The target is thioredoxin from Pseudomonadota.

Target sequence: MADTSVPDFFQRFPMERVTTGELDAELARDDDRIVILFLWGRDCPNCDIAKRQILLTPERFAWPEVRWLHDNVYDDPKMATRFGLHGIPALFVFHRGKKLGRITSWPGADAFVDAVNRQIAATGATA

Starting antibody Fv, with VH and VL each numbered sequentially from its first residue: VH: EVQLVESGGGLMRPGGSLKLSCAASGFNFAVFVMSWVRQTPEKRLEWVAYIMALGSKAYYADTEKGRFTISRDNAKNTLYLQLSSLKIEDTAMYYCVRSNDPKFVKAYWGQGTSVTVSS VL: DIKMTQSPSSMYASLGERVTFTCKASQDVKDDLSWFQQRPGKSPKTLIYRASRLHDGVPSRFSGSGSGQDYSLTISSLEYEDMGVYFCLQSKKVPYTFGGGTKLELK

Backbone model:
């Protein structure tokens, strides 16, 4: 539901909530953007660090070539099962329905931005 | 909380020009898609334009092509609509809309500013 | 341009009734379909996006369904506060177009 540990994060940065049951349809959209799926939950200090770093410099994370999705795996535990999660935060990267990889912990803003930029370059994804 | 406050509407003659503003607060303005939607006196809703996050590209309805310009000032958290060559059919309530992407995902609407064009 | 047709243009219903609004597109809009409510004297408010996704703060009595060219909005049990006009919007293809609206009045 609402994220009270980083107030109003999902009102302040554009990510769309998606459940396990909705994910396949969202990945199948006719859309050339890279999808980043942010999996988080309550009592997750590293999830809070990621959210705070995004809010510190949000323009760095607002790639035209990226569509952000998210899910709270405490509210939707089937998502954790689907991806075999052993911890959160976890971020999965897709392009045109194909899983490209995972980032199983928040590596810090610079490392994350570099990784996403490499994926945009490698895939040729467009806005 | 998301707040969108439009201003700059008024009574205009055909052929005139007017610039509408939308002051945004409660969110990181630069990273959301912004749109203008108008409602005619007959209560029909008409999409006017949207402008991408960060401000690099804009899209317009055909009937407004060339007469209207959508823009944003991300340092001032303000969305603009420049109306030129006004026609009587441009009479409407003009709404500012914030969404997560161009497809109106999670759209939030302002309160509107009224434009009346009459001779 | 994609034409959006809403039927009926108006209706009357009693508190507690199940109410269904329809919206037909002139071509497949691939679930890029939103529903909005406009209460008397107020600006529009988003109810549904992506055909079936409930917007933040919208009561669970509202639901959206359909695909392709045919979409519906349902209120499972009508409440007094639901009076107003309901609009659909396709956002599949520029120019985005709204339906003409359905006015709901309570008895």
């Amino acid at each position: 539901m609402a994220d009270t540990s980083v107030p109003d994060f999902f009102q302040r940065f554009p990510m769309e909530r998606v459940t396990t049951g909705e994910l396949d349809a969202e990945l199948a959209r006719d859309d050339d953007r890279i999808v980043i799926l942010f999996l988080w939950g309550r009592d997750c200090p590293n999830c809070d660090i990621a959210k705070r770093q995004i809010l510190l410099t949000p323009e760095r994370f607002a790639w035209p070539e990226v569509r952000w999705l998210h899910d709270n795996v405490y509210d939707d535990p089937k998502m954790a099962t689907r991806f075999g999660l052993h911890g959160i935060p976890a971020l999965f990267v897709f392009h045109r329905g194909k899983k490209l990889g995972r980032i199983t912990s928040w590596p810090g803003a610079d490392a994350f931005v570099d990784a996403v930029n490499r994926q945009i370059a490698a895939t040729g994804a467009t806005a | 909380e998301v707040q969108l406050v439009e201003s700059g509407g008024g009574l205009m003659r055909p052929g005139g020009s007017l610039k509408l503003s939308c002051a945004a607060s409660g969110f990181n303005f630069a990273v959301f898609v912004m749109s203008w939607v108008r409602q005619t006196p007959e209560k029909r809703l008409e999409w006017v334009a949207y402008i991408m996050a960060l401000g690099s590209k804009a899209y317009y309805a055909d009937t407004e092509k060339g007469r209207f310009t959508i823009s944003r000032d991300n340092a001032k958290n303000t969305l603009y609509l420049q109306l030129s060559s006004l026609k009587i059919e441009d009479t409407a309530m003009y709404y500012c809309v914030r969404s997560n992407d161009p497809k109106f995902v999670k759209a939030y609407w302002g309160q509107g500013t009224s434009v009346t064009v009459s001779s | 341009d994609i034409k959006m047709t809403q039927s009926p243009s108006s209706m009357y219903a009693s508190l507690g009734e199940r109410v269904t609004f329809t919206c037909k597109a002139s071509q497949d809009v691939k679930d890029d379909l939103s529903w909005f409510q406009q209460r008397p004297g107020k600006s529009p408010k988003t109810l549904i996006y992506r055909a079936s996704r409930l917007h933040d703060g919208v009561p669970s009595r509202f639901s959206g369904s359909g695909s392709g060219q045919d979409y519906s909005l349902t209120i499972s049990s009508l409440e007094y506060e639901d009076m107003g006009v309901y609009f659909c919007l396709q956002s599949k293809k520029v120019p985005y177009t709204f339906g003409g609206g359905t006015k709901l009045e309570l008895k």

The structures here are modelled, and each outcome is a predicted change in binding, not one measured at the bench.

The first design carries VH V31F + F32Y + N100L. In the starting Fv, Val31 packs on the target's Pro14, Pro58, Glu59 and Ala62, Phe32 on its Arg12, Phe13 and Pro14, and Asn100 on Pro14. This design is predicted to underperform the parent sequence in binding the target. Phe31 keeps all of Val31's contacts and Leu100 adds Glu16, but Tyr32 keeps only Pro14. The narrower contact at position 32 may be part of the cost.

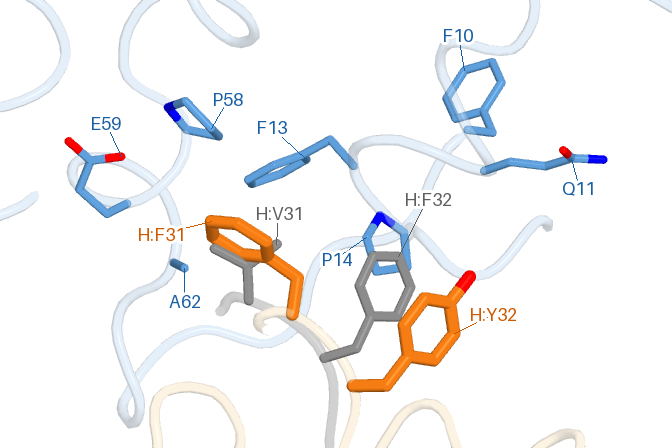
VH V31F and F32Y beside target residues including Pro14, Pro58 and Glu59, with the old side chains gray, the new ones orange and the target's residues blue. Here and below, any dashes link polar atoms that lie close in one sampled model; the discussion ignores those that don't recur across predictions.

Next comes VH V31F + L54A with VL D32G, again on the starting Fv. Leu54 of VH packs on the target's Glu59, and Asp32 of VL forms a salt bridge with its Arg29. If these changes go ahead, the parent sequence is predicted to remain much the better binder. The model cannot place the new side chains reliably, so there are no new contacts to read. Glycine has no side chain to pair with Arg29, which probably hurts.

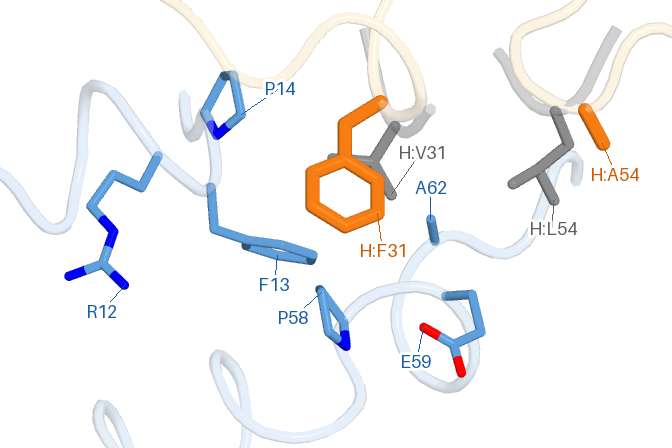
VH V31F and L54A, with target residues including Pro14, Pro58 and Glu59.

The third design is VH N28R + N100T with VL R50G. Asn28 of VH packs on the target's Pro58, and its side chain hydrogen-bonds to the backbone of Arg12. Arg50 of VL pairs with Glu26 and packs on Arg29, despite the like charge there. If these changes are made, the binder is expected to bind the target far worse. The pose is again unreliable. A plausible factor is that R50G removes the positive charge facing Glu26.

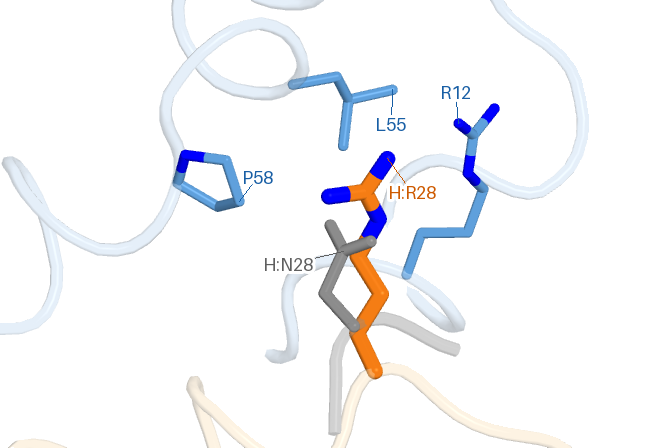
VH N28R, with the target's Arg12, Leu55 and Pro58.

The same parent sequence then takes VH N100Y + K103D with VL R50Y. Lys103 of VH only grazes the target's Arg29, while Asn100 and Arg50 make the contacts already described. This design is predicted to fall far short of the parent sequence. None of the three new side chains is placed with confidence. Tyrosine at VL 50 is large enough to reach the target but carries no charge to pair with Glu26, a likely weakness.

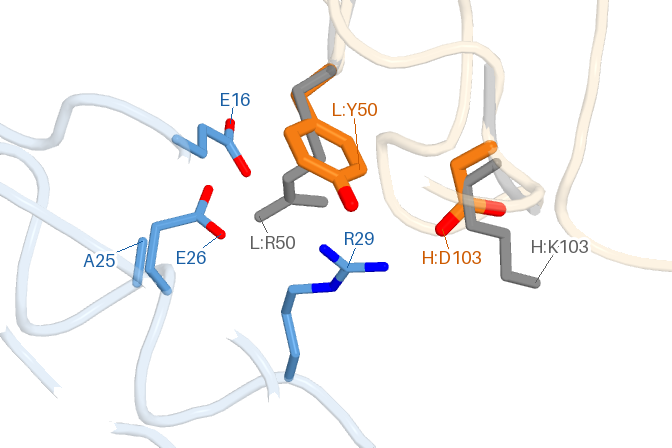
VL R50Y and VH K103D laid onto the earlier design's pose, with the target's Glu16, Ala25, Glu26 and Arg29.

The next design pairs VH N28F with VL D32E, so it alters the Asn28 contacts with Arg12 and Pro58 and the Asp32 salt bridge with Arg29. If both changes go ahead, the parent sequence is predicted to be outperformed, by a clear margin. Phe28 packs on the target's Arg12, Leu55 and Pro58, and its backbone now bonds to that of Arg12. Glu32 keeps the salt bridge, and Asn100 of VH gains a hydrogen bond to the backbone of Met15. The added hydrophobic surface against Leu55 and Pro58 probably helps, though the two changes are not separated. This design becomes the parent sequence.

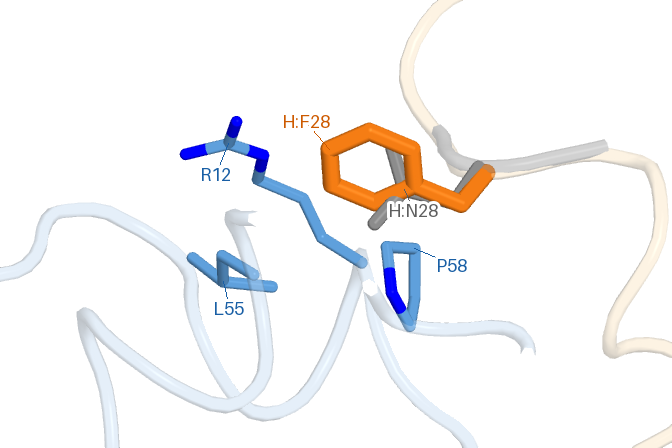
VH N28F, with the target's Arg12, Leu55 and Pro58.

On this new parent sequence comes VH F32L + R98F + Y108F. Phe32 packs on Arg12, Phe13 and Pro14, the Arg98 side chain hydrogen-bonds to the backbone of Gln11, and Tyr108 hydrogen-bonds to Gln11. With these changes, the binder is predicted to bind the target far worse. The modelled interface is too uncertain to assign contacts. Phenylalanine at 108 lacks the hydroxyl needed to replace tyrosine's hydrogen bond, a likely part of the loss.

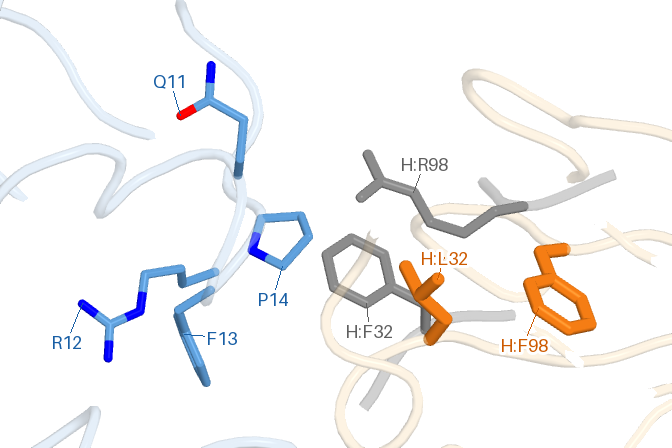
VH F32L and R98F, with the target's Gln11, Arg12, Phe13 and Pro14.

The following design has VH F28M + V31T with VL R53K. Phe28 sits on Arg12, Leu55 and Pro58, and Val31 on a patch from Phe13 to Ala62. Arg53 of VL pairs with Glu16, Glu22 and Glu26. The design is predicted to do far worse than the parent sequence, and its new side chains have no dependable placement. Threonine is more polar than valine, which may suit the patch around Pro14 and Pro58 poorly.

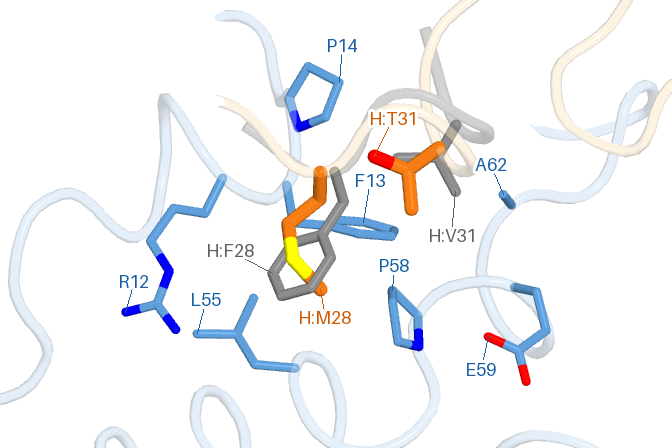
VH V31T and F28M, with target residues including Arg12, Pro14, Leu55 and Pro58.

VH F27Q + A30L is tried next. Phe27 only brushes the target's Gln11 and Arg12, while Ala30 packs on Glu59. If the pair goes ahead, the parent sequence is predicted to be matched. Gln27 makes no lasting contact, and Leu30 meets Pro58 and Glu59 only lightly. Elsewhere, Lys92 of VL gains a salt bridge with Asp30, while Arg98 of VH loses its bond to Gln11. These gains and losses may roughly cancel. The parent sequence stays in place.

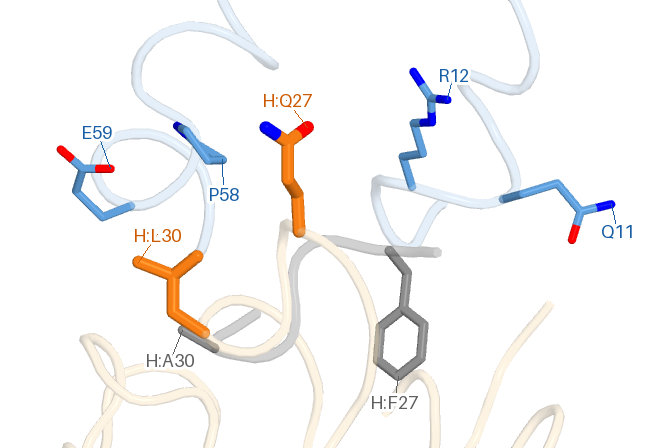
VH A30L and F27Q, with the target's Gln11, Arg12, Pro58 and Glu59.

Now the parent sequence takes VH F32K + P102Y + Y108S. Phe32 and Tyr108 have the contacts given above, and Pro102 lies lightly against the target's Arg33. If these changes are made, binding is expected to be far worse. No reliable contacts emerge for the new residues. Lysine at 32 would put a positive charge where Phe32 packs on Arg12, a probable source of repulsion.

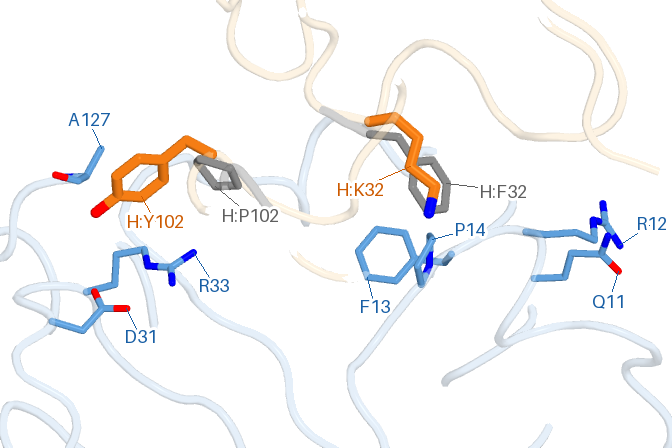
VH F32K and P102Y, with target residues including Arg12, Phe13, Pro14 and Arg33.

VH F28Y + F32W keeps both positions aromatic, where Phe28 covers Arg12, Leu55 and Pro58 and Phe32 covers Arg12, Phe13 and Pro14. The design is predicted to equal the parent sequence in binding the target. Both replacements keep that packing. Trp32 adds a side-chain hydrogen bond to the backbone of Arg12, while the Phe28 backbone bond and the Arg98 bond to Gln11 disappear. The preserved aromatic packing may explain the tie. Neither change is carried forward.

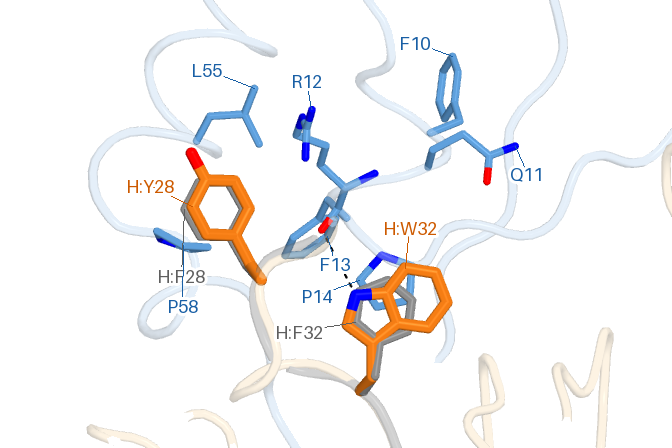
VH F32W and F28Y, with target residues including Arg12, Phe13, Leu55 and Pro58.

The next design carries VH M52R + V105T + K106N. Met52 makes no steady contact, Val105 packs on the target's Glu16, and Lys106 skims Phe10 and Met15. If these changes go ahead, the parent sequence is predicted to be outperformed by a wide margin. Arg52 only grazes Pro64 and Ala127, Thr105 still packs on Glu16, and Asn106 has no steady contact. Asn100 gains a hydrogen bond to Glu16, but Arg53 of VL loses its salt bridge there. These modest shifts do not account for so large a gain, and it cannot be assigned to one change. This design is the new parent sequence.

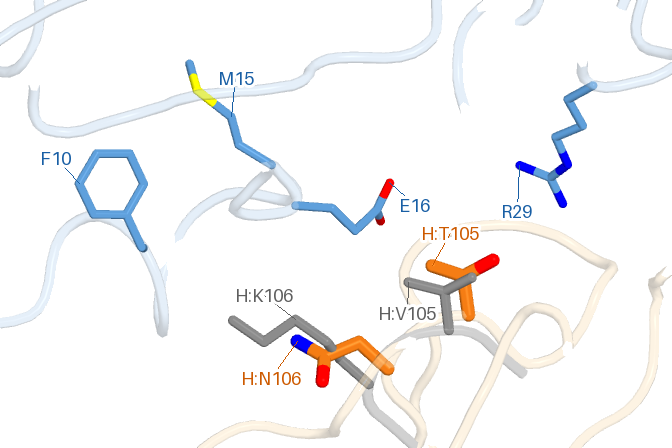
VH V105T and K106N, with the target's Phe10, Met15, Glu16 and Arg29.

VH F27D + F28W + F32Y follows. Phe27 now packs on the target's Arg12, alongside the established contacts of Phe28 and Phe32. With these three changes, the binder is predicted to bind far worse, and the new contacts cannot be read with confidence. Aspartate could in principle attract Arg12, but it gives up the hydrophobic surface of Phe27, which may cost more.

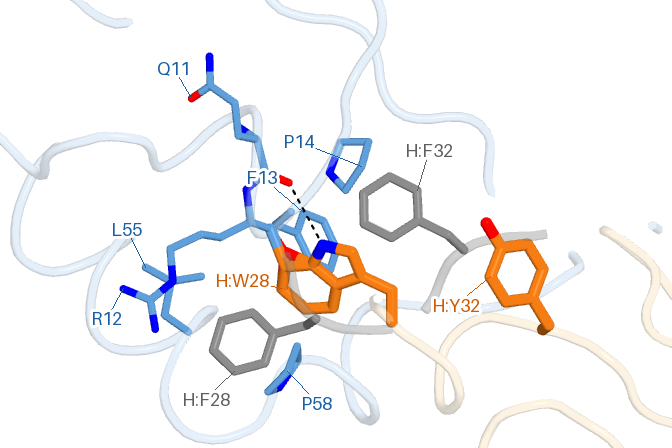
VH F28W and F32Y, with target residues including Arg12, Phe13, Leu55 and Pro58.

Another design combines VH F27R + T105I with VL R50K. These positions contact Arg12, Glu16 and the Glu26 and Arg29 pair, respectively. It is predicted to underperform the parent sequence by a wide margin. Yet Ile105 still packs on Glu16, and Lys50 pairs with both Glu16 and Glu26. Arg27, however, has no steady contact, and the backbone bond from Phe28 to Arg12 is lost. Placing a positive charge near Arg12 is a likely drawback.

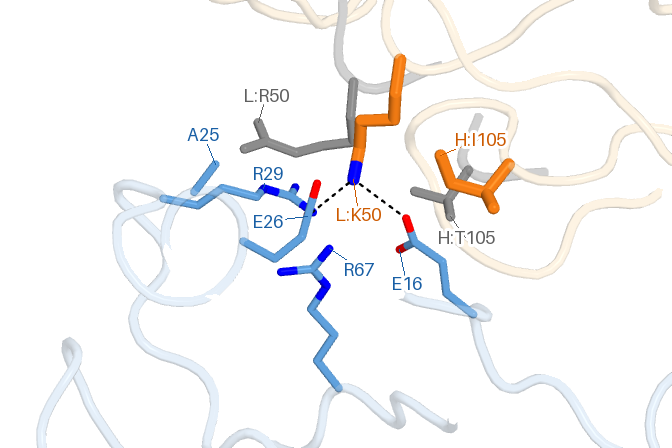
VL R50K and VH T105I, with target residues including Glu16, Glu26, Arg29 and Arg67.

The parent sequence next takes VH A53Q + K103R with VL D31N. Ala53 and Asp31 make no steady contact, and Lys103 only grazes the target's Arg29. If these changes go ahead, the design is predicted to be the better binder, by a clear margin. The Arg103 side chain hydrogen-bonds to the backbone of Asp30, though it sits near the like charge of Arg29. Gln53 brushes Ala62, Trp63 and Pro64, and Asn31 remains out of contact. Arg53 and Lys92 of VL regain salt bridges with Glu16 and Asp30. These added polar contacts plausibly help, but the changes are not separated. All three are carried forward.

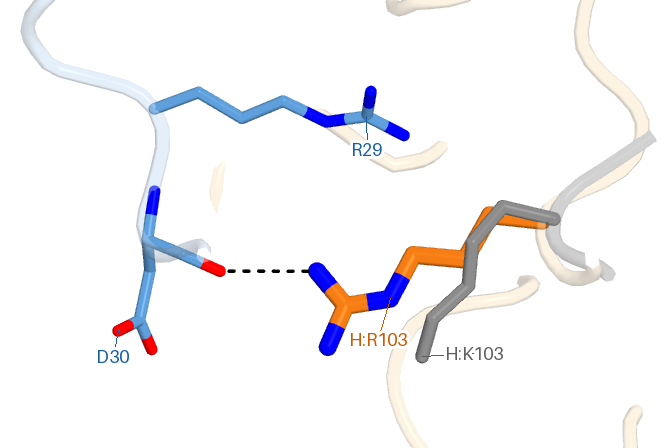
VH K103R, with the target's Arg29 and Asp30.

On that parent sequence comes VH S56R with VL Y49W + R50L. Ser56 lightly touches the target's Pro64, Tyr49 lightly touches Glu16, and Arg50 pairs with Glu26. If these changes are made, the binder is expected to bind far worse. The interface cannot be modelled with confidence. Leucine cannot replace arginine's charge pairing with Glu26, a likely contributor.

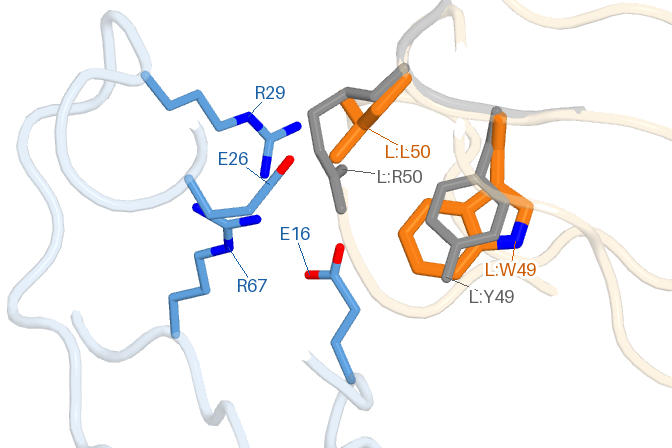
VL R50L and Y49W laid onto the earlier design's pose, with the target's Glu16, Glu26, Arg29 and Arg67.

The last design is VH R52M with VL E32D + V94L. Arg52 barely reaches the target's Ala127, Glu32 pairs with Arg29, and Val94 has no steady contact. It is predicted to bind less well than the parent sequence. Asp32 keeps its salt bridge, and Met52 and Leu94 change little locally. But Asp101 of VH loses its pairing with Arg29, and Lys30 and Arg53 of VL lose theirs with Asp30 and Glu16. Fewer charge pairs may explain the drop.

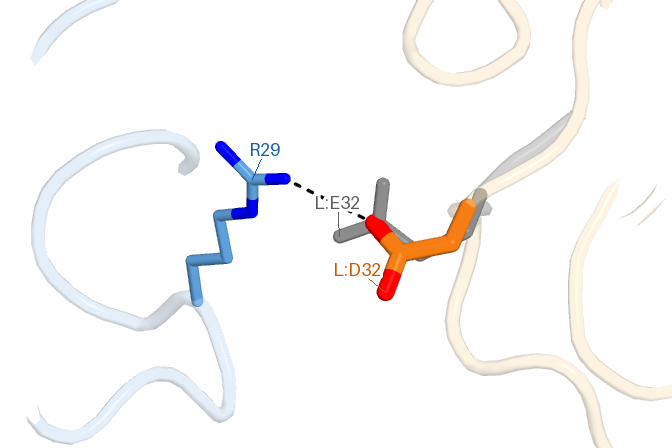
VL E32D, with the target's Arg29.

The best design overall is therefore the parent sequence used in that last comparison, predicted to bind far better than the starting Fv. It carries VH N28F + M52R + A53Q + K103R + V105T + K106N and VL D31N + D32E.

Final Fv, VH then VL: VH: EVQLVESGGGLMRPGGSLKLSCAASGFFFAVFVMSWVRQTPEKRLEWVAYIRQLGSKAYYADTEKGRFTISRDNAKNTLYLQLSSLKIEDTAMYYCVRSNDPRFTNAYWGQGTSVTVSS VL: DIKMTQSPSSMYASLGERVTFTCKASQDVKNELSWFQQRPGKSPKTLIYRASRLHDGVPSRFSGSGSGQDYSLTISSLEYEDMGVYFCLQSKKVPYTFGGGTKLELK

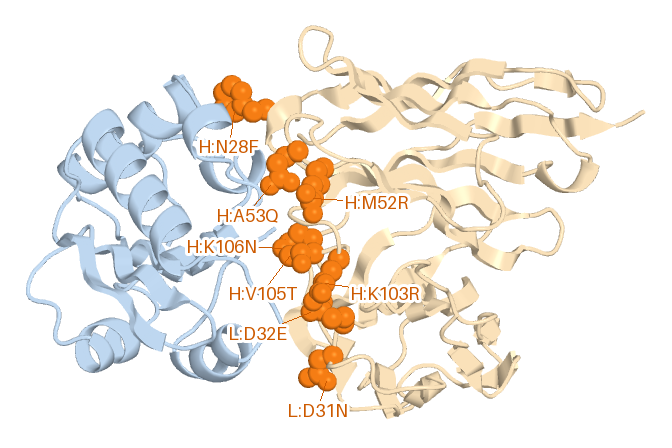
The whole final complex, with the target pale blue, the binder pale orange and the side chains that differ from the start shown as orange spheres.

For this face of thioredoxin, the predictions favor a hydrophobic VH surface flanked by matched charges. At VH 28 and 32, aromatic side chains suit the ground around Arg12, Phe13, Pro14, Leu55 and Pro58. Phe28 belongs to a winning pair, and Tyr28 with Trp32 holds level, but Tyr32 appears only in losing combinations. Val31 is best left alone, since designs with phenylalanine or threonine there all fall behind.

On VL, Arg50 and Arg53 face the acidic Glu16, Glu22 and Glu26. Every design that replaces either one is predicted to do far worse, even when lysine keeps the charge at 50, though other changes always came along. An acid at VL 32 suits Arg29, as does Asp101 of VH, while Lys30 and Lys92 of VL suit Asp30. Arg103 of VH can also reach Asp30's backbone. Tyr108 is worth keeping for its hydrogen bond to Gln11.

What the predictions advise against is positive charge at VH 27, 28 or 32, close to Arg12, and loss of the charged side chains on VL. Because the changes were made in groups, these are leanings rather than proven rules for single residues.